Interviewer: The target is the bacterial UPF0102 protein IMX26_04415: MSYNIVLGARGEKLACKYLKHKGYKIIETNFRCKLGEIDIIAEHRDTLVFVEVKTRTGDKYGLPQEAITNHKKLKIKRTAQFYMASKHIDMQLFLFRFDCIALVLKKGSNRPEYFRHIKNIYL

The starting binder is a nanobody, numbered sequentially along its chain: QVQLQESGGGLVQPGGSLRLSCAASGDSFSDYIMGWYRQAPGHQRELVAVKYLYGGTRYTESVKGRFTISRDNARKMVYLQMNSLKPEDTAVYYCNAVLSLRIPIRVGSGNYWGQGTQVTVSS

The two are predicted to dock like this:
């Protein structure tokens, strides 16, 4: 298993742990379809939350959330719409939002050097 | 499984008030998103108000400030207080229950409707 796959899996595990601690219920992780992928799908109170997790080592190249391009944002949005349609979720009735969790890990450490949960990234 | 029965409709003068009630029977009432919809002759059914599980609300624009949705989970009741009624509010009003996303739908739709109660606003 490559280093980048292991790093991403560690970041997602930490993000899920954080979300559960904050009262989120994890519905699904690593949802994939022909249109793209979503790292975490969760529910918080009355809201369905689609979460992108960005994990890096070191902070030399800027913070992880700065790497989300307009193209990536559109891809995540279309993937979430497909997910909701496939689950028969009425987007006119149910509340939903898109979040980013950005974190920086030191090699060999489970403690993030940087952690930020950014809500509503597609307002 | 939920059964819904509306009451409180009637004839009222413009500027008047009515309070609609929706009595639910069955288990798990607190797991449902509760709503009021209305349908006037020759029109499609439209959302009027929604009461979410954690206290959130949504109203169609034409009723904001005049209508208030509330729920009582212990009594399995949903209410719609309608003030400053206008002729345009004339419709059959329906109670609706939609199962929350955190409860898997295994059998049935998870979406239930009452039979409706007539509200007529006329001088």
């Amino acid at each position: 298993m490559s280093y980048n796959i292991v790093l991403g899996a560690r970041g997602e595990k930490l993000a899920c742990k954080y979300l559960k601690h904050k009262g989120y219920k994890i519905i699904e992780t690593n949802f994939r379809c022909k249109l793209g992928e979503i790292d975490i799908i969760a529910e918080h109170r009355d809201t369905l939350v689609f979460v992108e997790v960005k994990t890096r080592t070191g902070d030399k190249y800027g913070l992880p959330q700065e790497a989300i391009t307009n193209h990536k944002k559109l891809k995540i949005k279309r993937t979430a719409q497909f997910y909701m349609a496939s689950k028969h979720i009425d987007m006119q009735l149910f509340l939903f939002r898109f979040d980013c969790i950005a974190l920086v890990l030191k090699k060999g450490s489970n403690r993030p050097e940087y952690f930020r949960h950014i809500k509503n990234i597609y307002l | 499984q939920v059964q819904l029965q509306e009451s409180g409709g009637g004839l009222v003068q413009p500027g008047g008030s009515l309070r609609l009630s929706c009595a639910a029977s069955g288990d798990s009432f607190s797991d449902y998103i509760m709503g009021w919809y209305r349908q006037a002759p020759g029109h499609q059914r439209e959302l009027v108000a929604v009461k979410y599980l954690y206290g959130g609300t949504r109203y169609t624009e034409s009723v904001k400030g005049r209508f208030t949705i509330s729920r009582d989970n212990a009594r399995k009741m949903v209410y719609l207080q309608m003030n400053s009624l206008k002729p345009e509010d004339t419709a059959v009003y329906y109670c609706n229950a939609v199962l929350s996303l955190r409860i898997p739908i295994r059998v049935g739709s998870g979406n239930y409707w009452g039979q409706g109660t007539q509200v007529t606003v006329s001088s």

How does it sit?

Designer: Its CDR2 loop meets target Arg45, Asp46 and the stretch from Gln92 to Leu95. CDR3 covers the target's hydrophobic Leu48, Ile89, Leu93 and Phe94 and reaches Lys25 and Glu43. All structures and binding outcomes here are computed, and none has been tested experimentally.

Interviewer: Take Y52V with R102K. Binder Tyr52 touches target Asp46 and Leu95 and hydrogen-bonds to Leu93's backbone; binder Arg102 meets target Lys25 and Glu43. Is predicted binding about the same?

Designer: No, it is far weaker, with no reliable placement. Valine lacks tyrosine's reach and hydroxyl, though either mutation could be responsible.

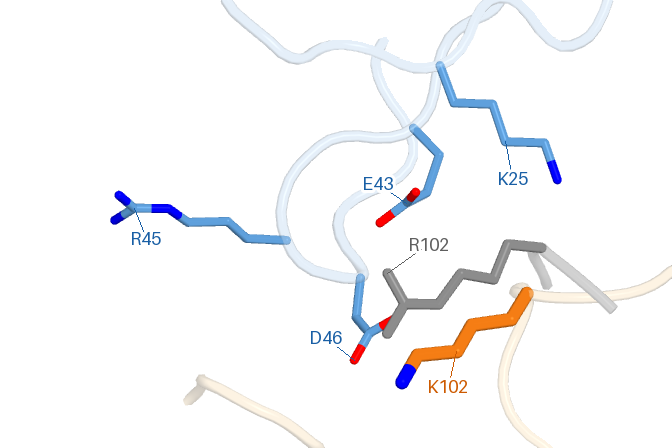
R102K near target Lys25 and Glu43, with the old side chain gray, the new one orange and target residues blue. Throughout, dashed lines are the polar contacts of just the one model drawn; only those that persist from model to model count as bonds in the text.

Interviewer: Do Y54K and G55I enhance binding? In CDR2, Tyr54 rests against target Arg45 and Asp46, while Gly55 grazes Asp46.

Designer: Yes, in the prediction, and this becomes the baseline. Lys54 adds a backbone hydrogen bond to target Arg45. Ile55 bonds to Asp46 through its backbone and touches Arg45, Asp46 and Leu95. Together they probably grip that target loop more closely.

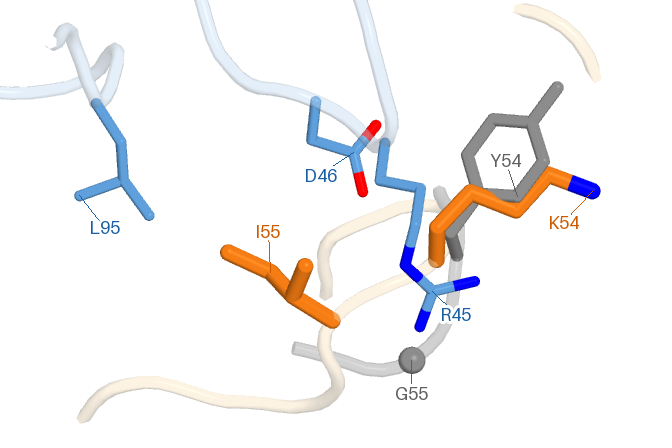
Y54K and G55I beside target Arg45, Asp46 and Leu95.

Interviewer: What's the verdict on S30D, I55A and L101V? Ser30 has no lasting contact, Ile55 has those just described, and CDR3's Leu101 touches target Glu43, Leu48, Ile89 and Phe94.

Designer: Unfavorable: weaker predicted binding. Asp30 stays free, Ala55 keeps only the backbone bond, and Val101 meets just target Asp46 and Phe94. The binder seems to shift, surrendering hydrophobic contact.

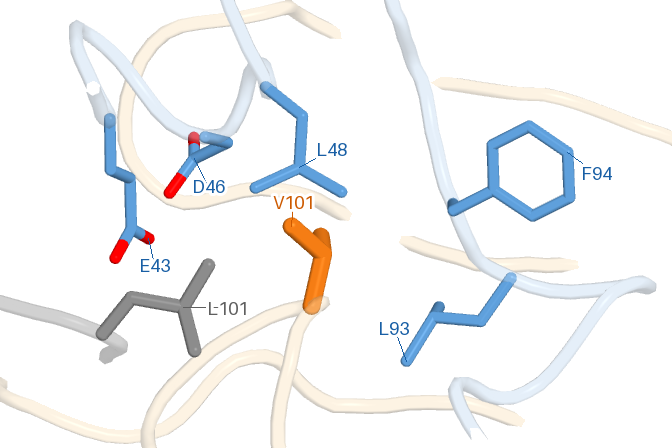
L101V near target Leu48 and Phe94, with the old binder laid onto the new pose.

Interviewer: Suppose I55A and L101V come with S100R, where Ser100 only skims target Glu43. True or false: predicted binding matches the baseline?

Designer: False; it is much worse. No dependable pose emerges, so contacts cannot explain why.

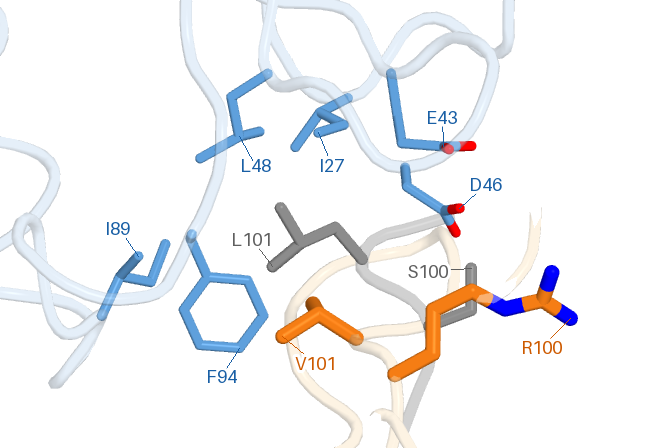
L101V and S100R near target Glu43, Leu48 and Phe94.

Interviewer: Is binding enhanced by L53M, I55E and L101I? Leu53's backbone bonds to target Asp46, Ile55 lies along that loop, and Leu101 covers the hydrophobic patch.

Designer: No, the prediction is diminished. Met53 keeps its bond, and Ile101 reaches target Ile27 and Tyr83. But Glu55 retains only its backbone bond, and its charge may sit poorly near Asp46.

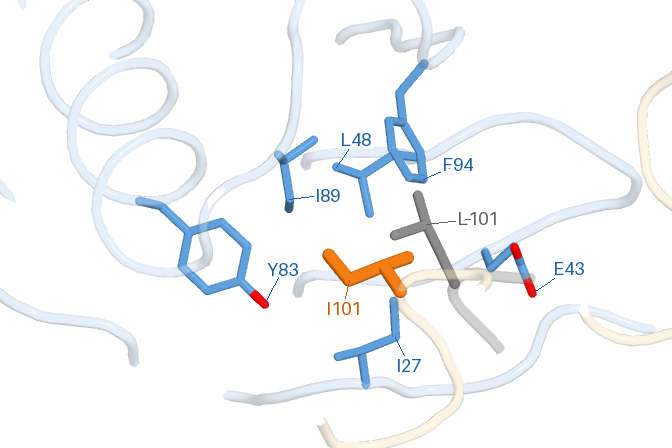
L101I among target Ile27, Leu48, Tyr83, Ile89 and Phe94.

Interviewer: How do V50T, Y52F and I55V fare? Val50 touches target Leu93, Tyr52 bonds to Leu93's backbone, and Ile55 leans on Arg45, Asp46 and Leu95.

Designer: Predicted binding falls sharply, without a trustworthy pose. Losing tyrosine's hydroxyl and putting polar threonine against leucine are both plausible causes.

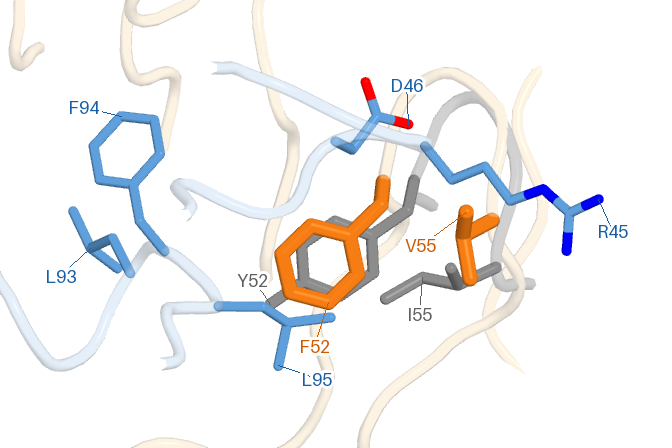
Y52F and I55V near target Asp46, Leu93 and Leu95.

Interviewer: Consider K54F, I55G and S100D. Lys54 and Ile55 hold target Arg45 and Asp46, and Ser100 sits near Glu43. Does predicted binding stay level?

Designer: No, it is far worse. Phe54 preserves lysine's contacts, but Gly55 keeps only the backbone bond. Asp100 brings negative charge close to target Glu43, which likely repels it.

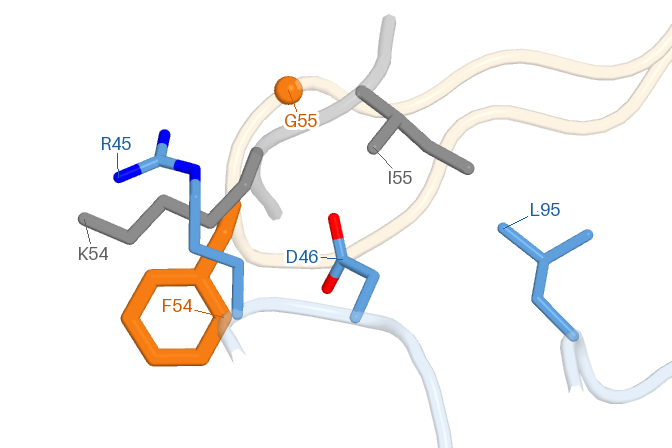
K54F and I55G beside target Arg45, Asp46 and Leu95.

Interviewer: Do I55A and S100R enhance binding by themselves, replacing the isoleucine against target Asp46 and the serine near Glu43?

Designer: No, predicted binding drops. Ala55 loses isoleucine's packing, and Arg100 merely brushes target Phe94, forming no salt bridge to compensate. The drop is smaller than when L101V accompanies them.

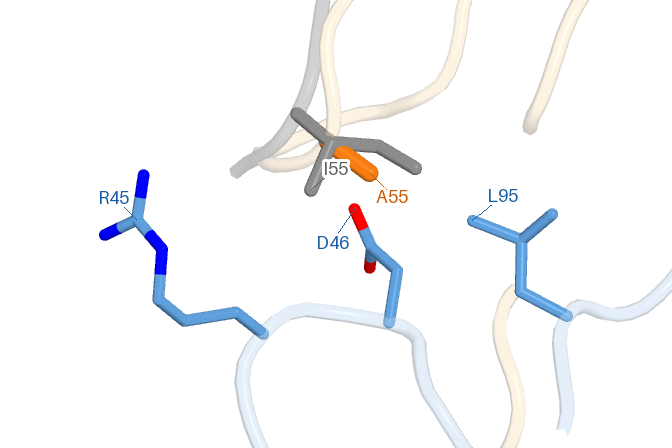
I55A beside target Arg45, Asp46 and Leu95.

Interviewer: What's the verdict on I55A and L101V with P104L? Ile55 and Leu101 contact the target as before, while CDR3's Pro104 makes no consistent contact.

Designer: Favorable: stronger predicted binding, and a new baseline. Leu104 reaches target Phe94. Val101 keeps leucine's partners and adds a backbone bond to Glu43, and Ala55 stays bonded to Asp46. Since the other two mutations fare poorly alongside S30D or S100R, P104L may be what lets CDR3 settle.

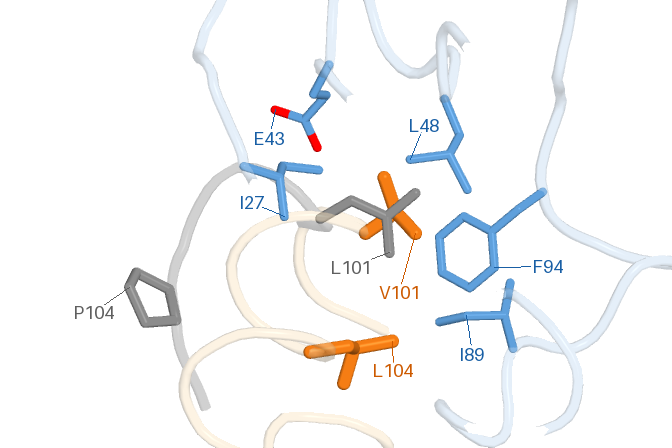
L101V and P104L near target Glu43, Leu48, Ile89 and Phe94.

Interviewer: Take S28G, I33Y and S100R. In CDR1, Ser28 is free and Ile33 grazes target Asp46, Leu93 and Phe94. Ser100 now hydrogen-bonds to target Glu43. Is predicted binding about equal?

Designer: No, it is better, and all three carry forward. Gly28 stays free. Tyr33 hydrogen-bonds to target Asp46 and lies against Phe94, suiting a spot both polar and greasy. Arg100 now forms a salt bridge with Glu43, perhaps because the altered CDR3 positions it differently.

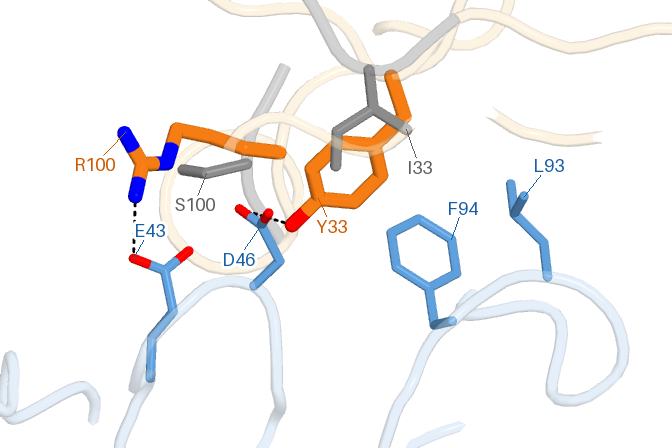
I33Y and S100R near target Glu43, Asp46 and Phe94.

Interviewer: Do R58I, R102L and I105P enhance binding? Arg58 bonds to target Gln92's backbone, Arg102 has a salt bridge to Glu43, and Ile105 nestles against Ile27, Tyr83, Lys87 and Ile89.

Designer: No, predicted binding is greatly diminished. Ile58 touches target Leu95 instead, Leu102 touches Lys25 and Glu43, and Pro105 disengages. Both salt bridges to Glu43 vanish, so the cost is probably both electrostatic and hydrophobic.

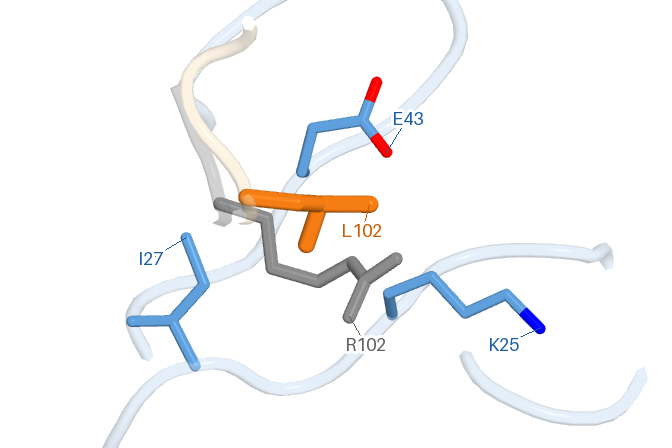
R102L beside target Lys25, Ile27 and Glu43.

Interviewer: How about Y52R, R100G and V101L? Tyr52 touches target Asp46, Leu93 and Leu95, Arg100 pairs with Glu43, and Val101 occupies the hydrophobic patch.

Designer: Much weaker predicted binding. Arg52 still bonds to target Leu93 but leaves Asp46, and Gly100 cannot form the salt bridge. Leu101 adds contact with target Thr47, yet may nudge binder Arg102, which loses contacts.

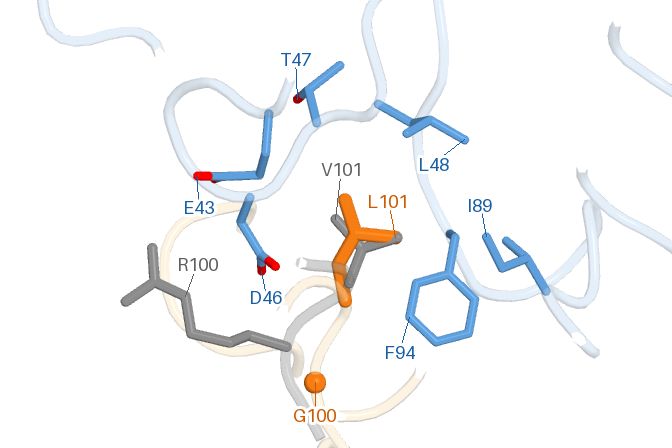
V101L and R100G near target Glu43, Thr47, Leu48 and Phe94.

Interviewer: Consider K54P, R100I and I105L. Lys54's backbone bonds to target Arg45 and Asp46, Arg100 pairs with Glu43, and Ile105 sits between Ile27 and Ile89. True or false: predicted binding holds steady?

Designer: False; it is far worse, with no convincing pose. Proline has no backbone NH to donate and isoleucine no charge, so either could contribute.

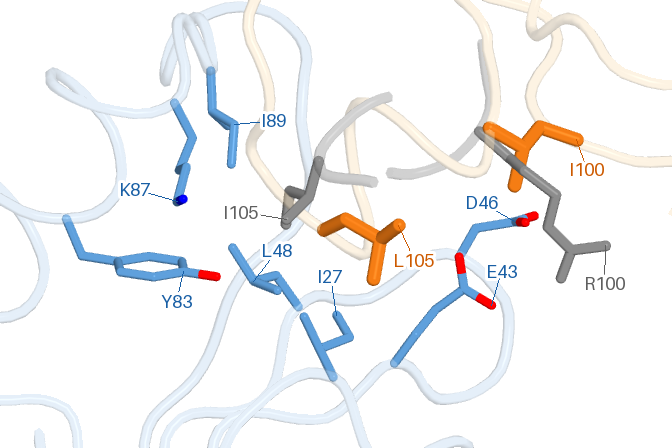
I105L and R100I near target Ile27, Glu43 and Tyr83, with the variant laid onto the earlier design's pose.

Interviewer: Is binding enhanced by Y52F, L99I and I105M? Tyr52 bonds to target Leu93, Leu99 skims Phe94, and Ile105 touches Ile27, Tyr83, Lys87 and Ile89.

Designer: No, the prediction is much weaker. Phe52 keeps its packing but loses the bond, Ile99 stays peripheral, and Met105 trades target Lys87 for Leu48. Binder Val50, Arg58 and Arg100 also lose interactions, suggesting the hydroxyl helps seat the whole interface.

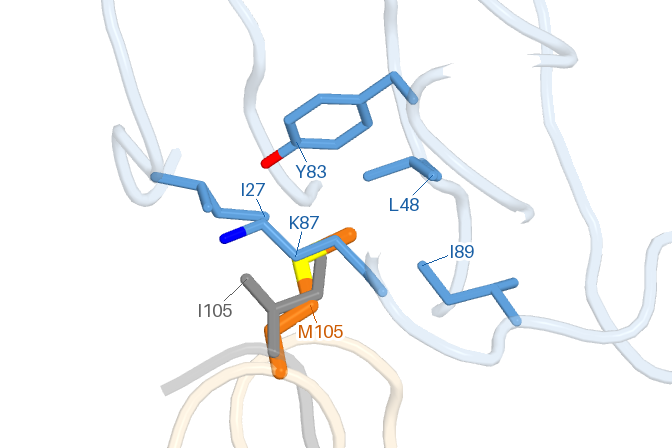
I105M among target Ile27, Leu48, Tyr83, Lys87 and Ile89.

Interviewer: And the verdict on Y52H, L53Y and L99I? Tyr52 bonds to target Leu93, Leu53 bonds to Asp46, and Leu99 brushes Phe94.

Designer: Strongly unfavorable in the prediction. Tyr53 and Ile99 behave like their predecessors, but His52, perhaps too short, misses the Leu93 bond. Arg100's salt bridge disappears again. The shared L99I could also be involved.

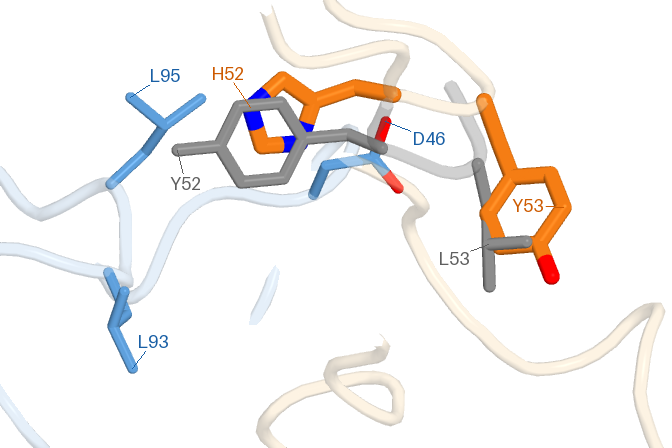
Y52H and L53Y near target Asp46, Leu93 and Leu95.

Interviewer: Take Y33I and V101L. Tyr33 spans target Asp46 and Phe94, and Val101 touches Glu43, Leu48, Ile89 and Phe94. Is predicted binding about the same?

Designer: No, it is far weaker. Ile33 keeps target Phe94 but cannot hydrogen-bond to Asp46. Leu101 again reaches Thr47 while binder Arg102 loses contacts, hinting at crowding in this baseline.

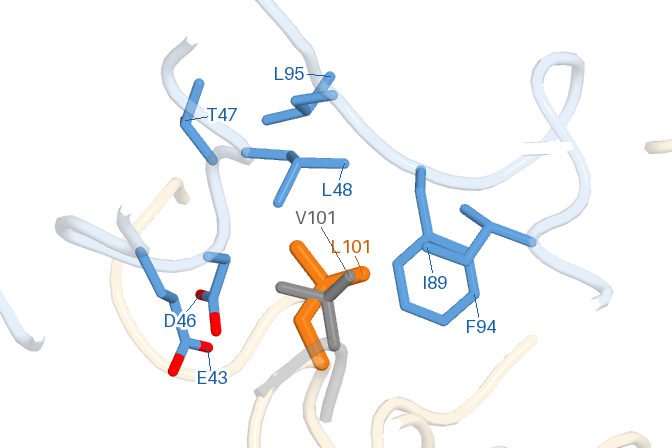
V101L among target Glu43, Thr47, Leu48, Ile89 and Phe94.

Interviewer: Do Y33I and R100D enhance binding, replacing the tyrosine bonded to target Asp46 and the arginine paired with Glu43?

Designer: No, predicted binding falls steeply. Ile33 touches only target Phe94, and Asp100 lies near both Glu43 and Asp46, probably turning attraction into repulsion.

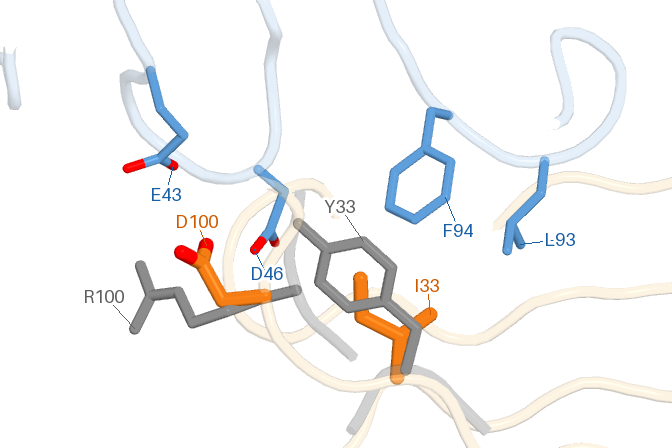
Y33I and R100D near target Glu43, Asp46 and Phe94.

Interviewer: Which design comes out best overall?

Designer: The one carrying S28G, I33Y, Y54K, G55A, S100R, L101V and P104L, with a confidently modelled interface and far better predicted binding than the start: QVQLQESGGGLVQPGGSLRLSCAASGDGFSDYYMGWYRQAPGHQRELVAVKYLKAGTRYTESVKGRFTISRDNARKMVYLQMNSLKPEDTAVYYCNAVLRVRILIRVGSGNYWGQGTQVTVSS

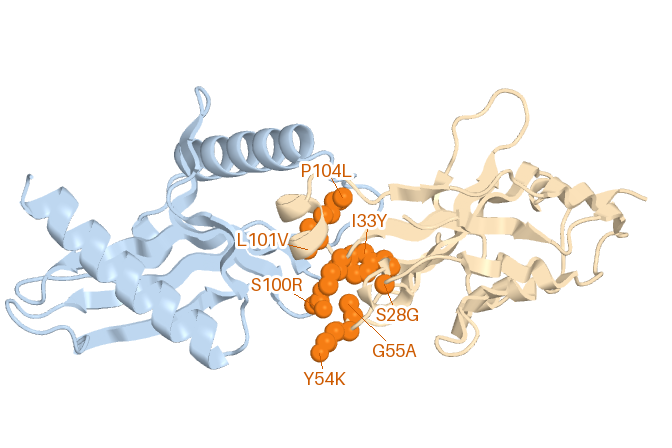
The final complex, with the target pale blue, the binder pale orange and side chains that differ from the start as orange spheres.

Interviewer: So what does this target want from a binder?

Designer: The predictions favor backbone hydrogen bonds from binder positions 53 to 55 to the target's Arg45 and Asp46 loop. They favor tyrosines at 33 and 52, bonding to target Asp46 and Leu93's backbone, with Arg58 reaching Gln92. Arginines at 100 and 102 complement target Glu43. Binder Val50, Val98, Val101, Leu104 and Ile105 cover the hydrophobic surface formed by target Ile27, Leu48, Tyr83, Ile89, Leu93 and Phe94.

The predictions argue against negative charge at binder position 100, replacing either tyrosine, and proline at 54 or 105. Because these mutations come in groups, each preference is an inference, and the choices at 55, 100 and 101 appear to depend on their neighbors.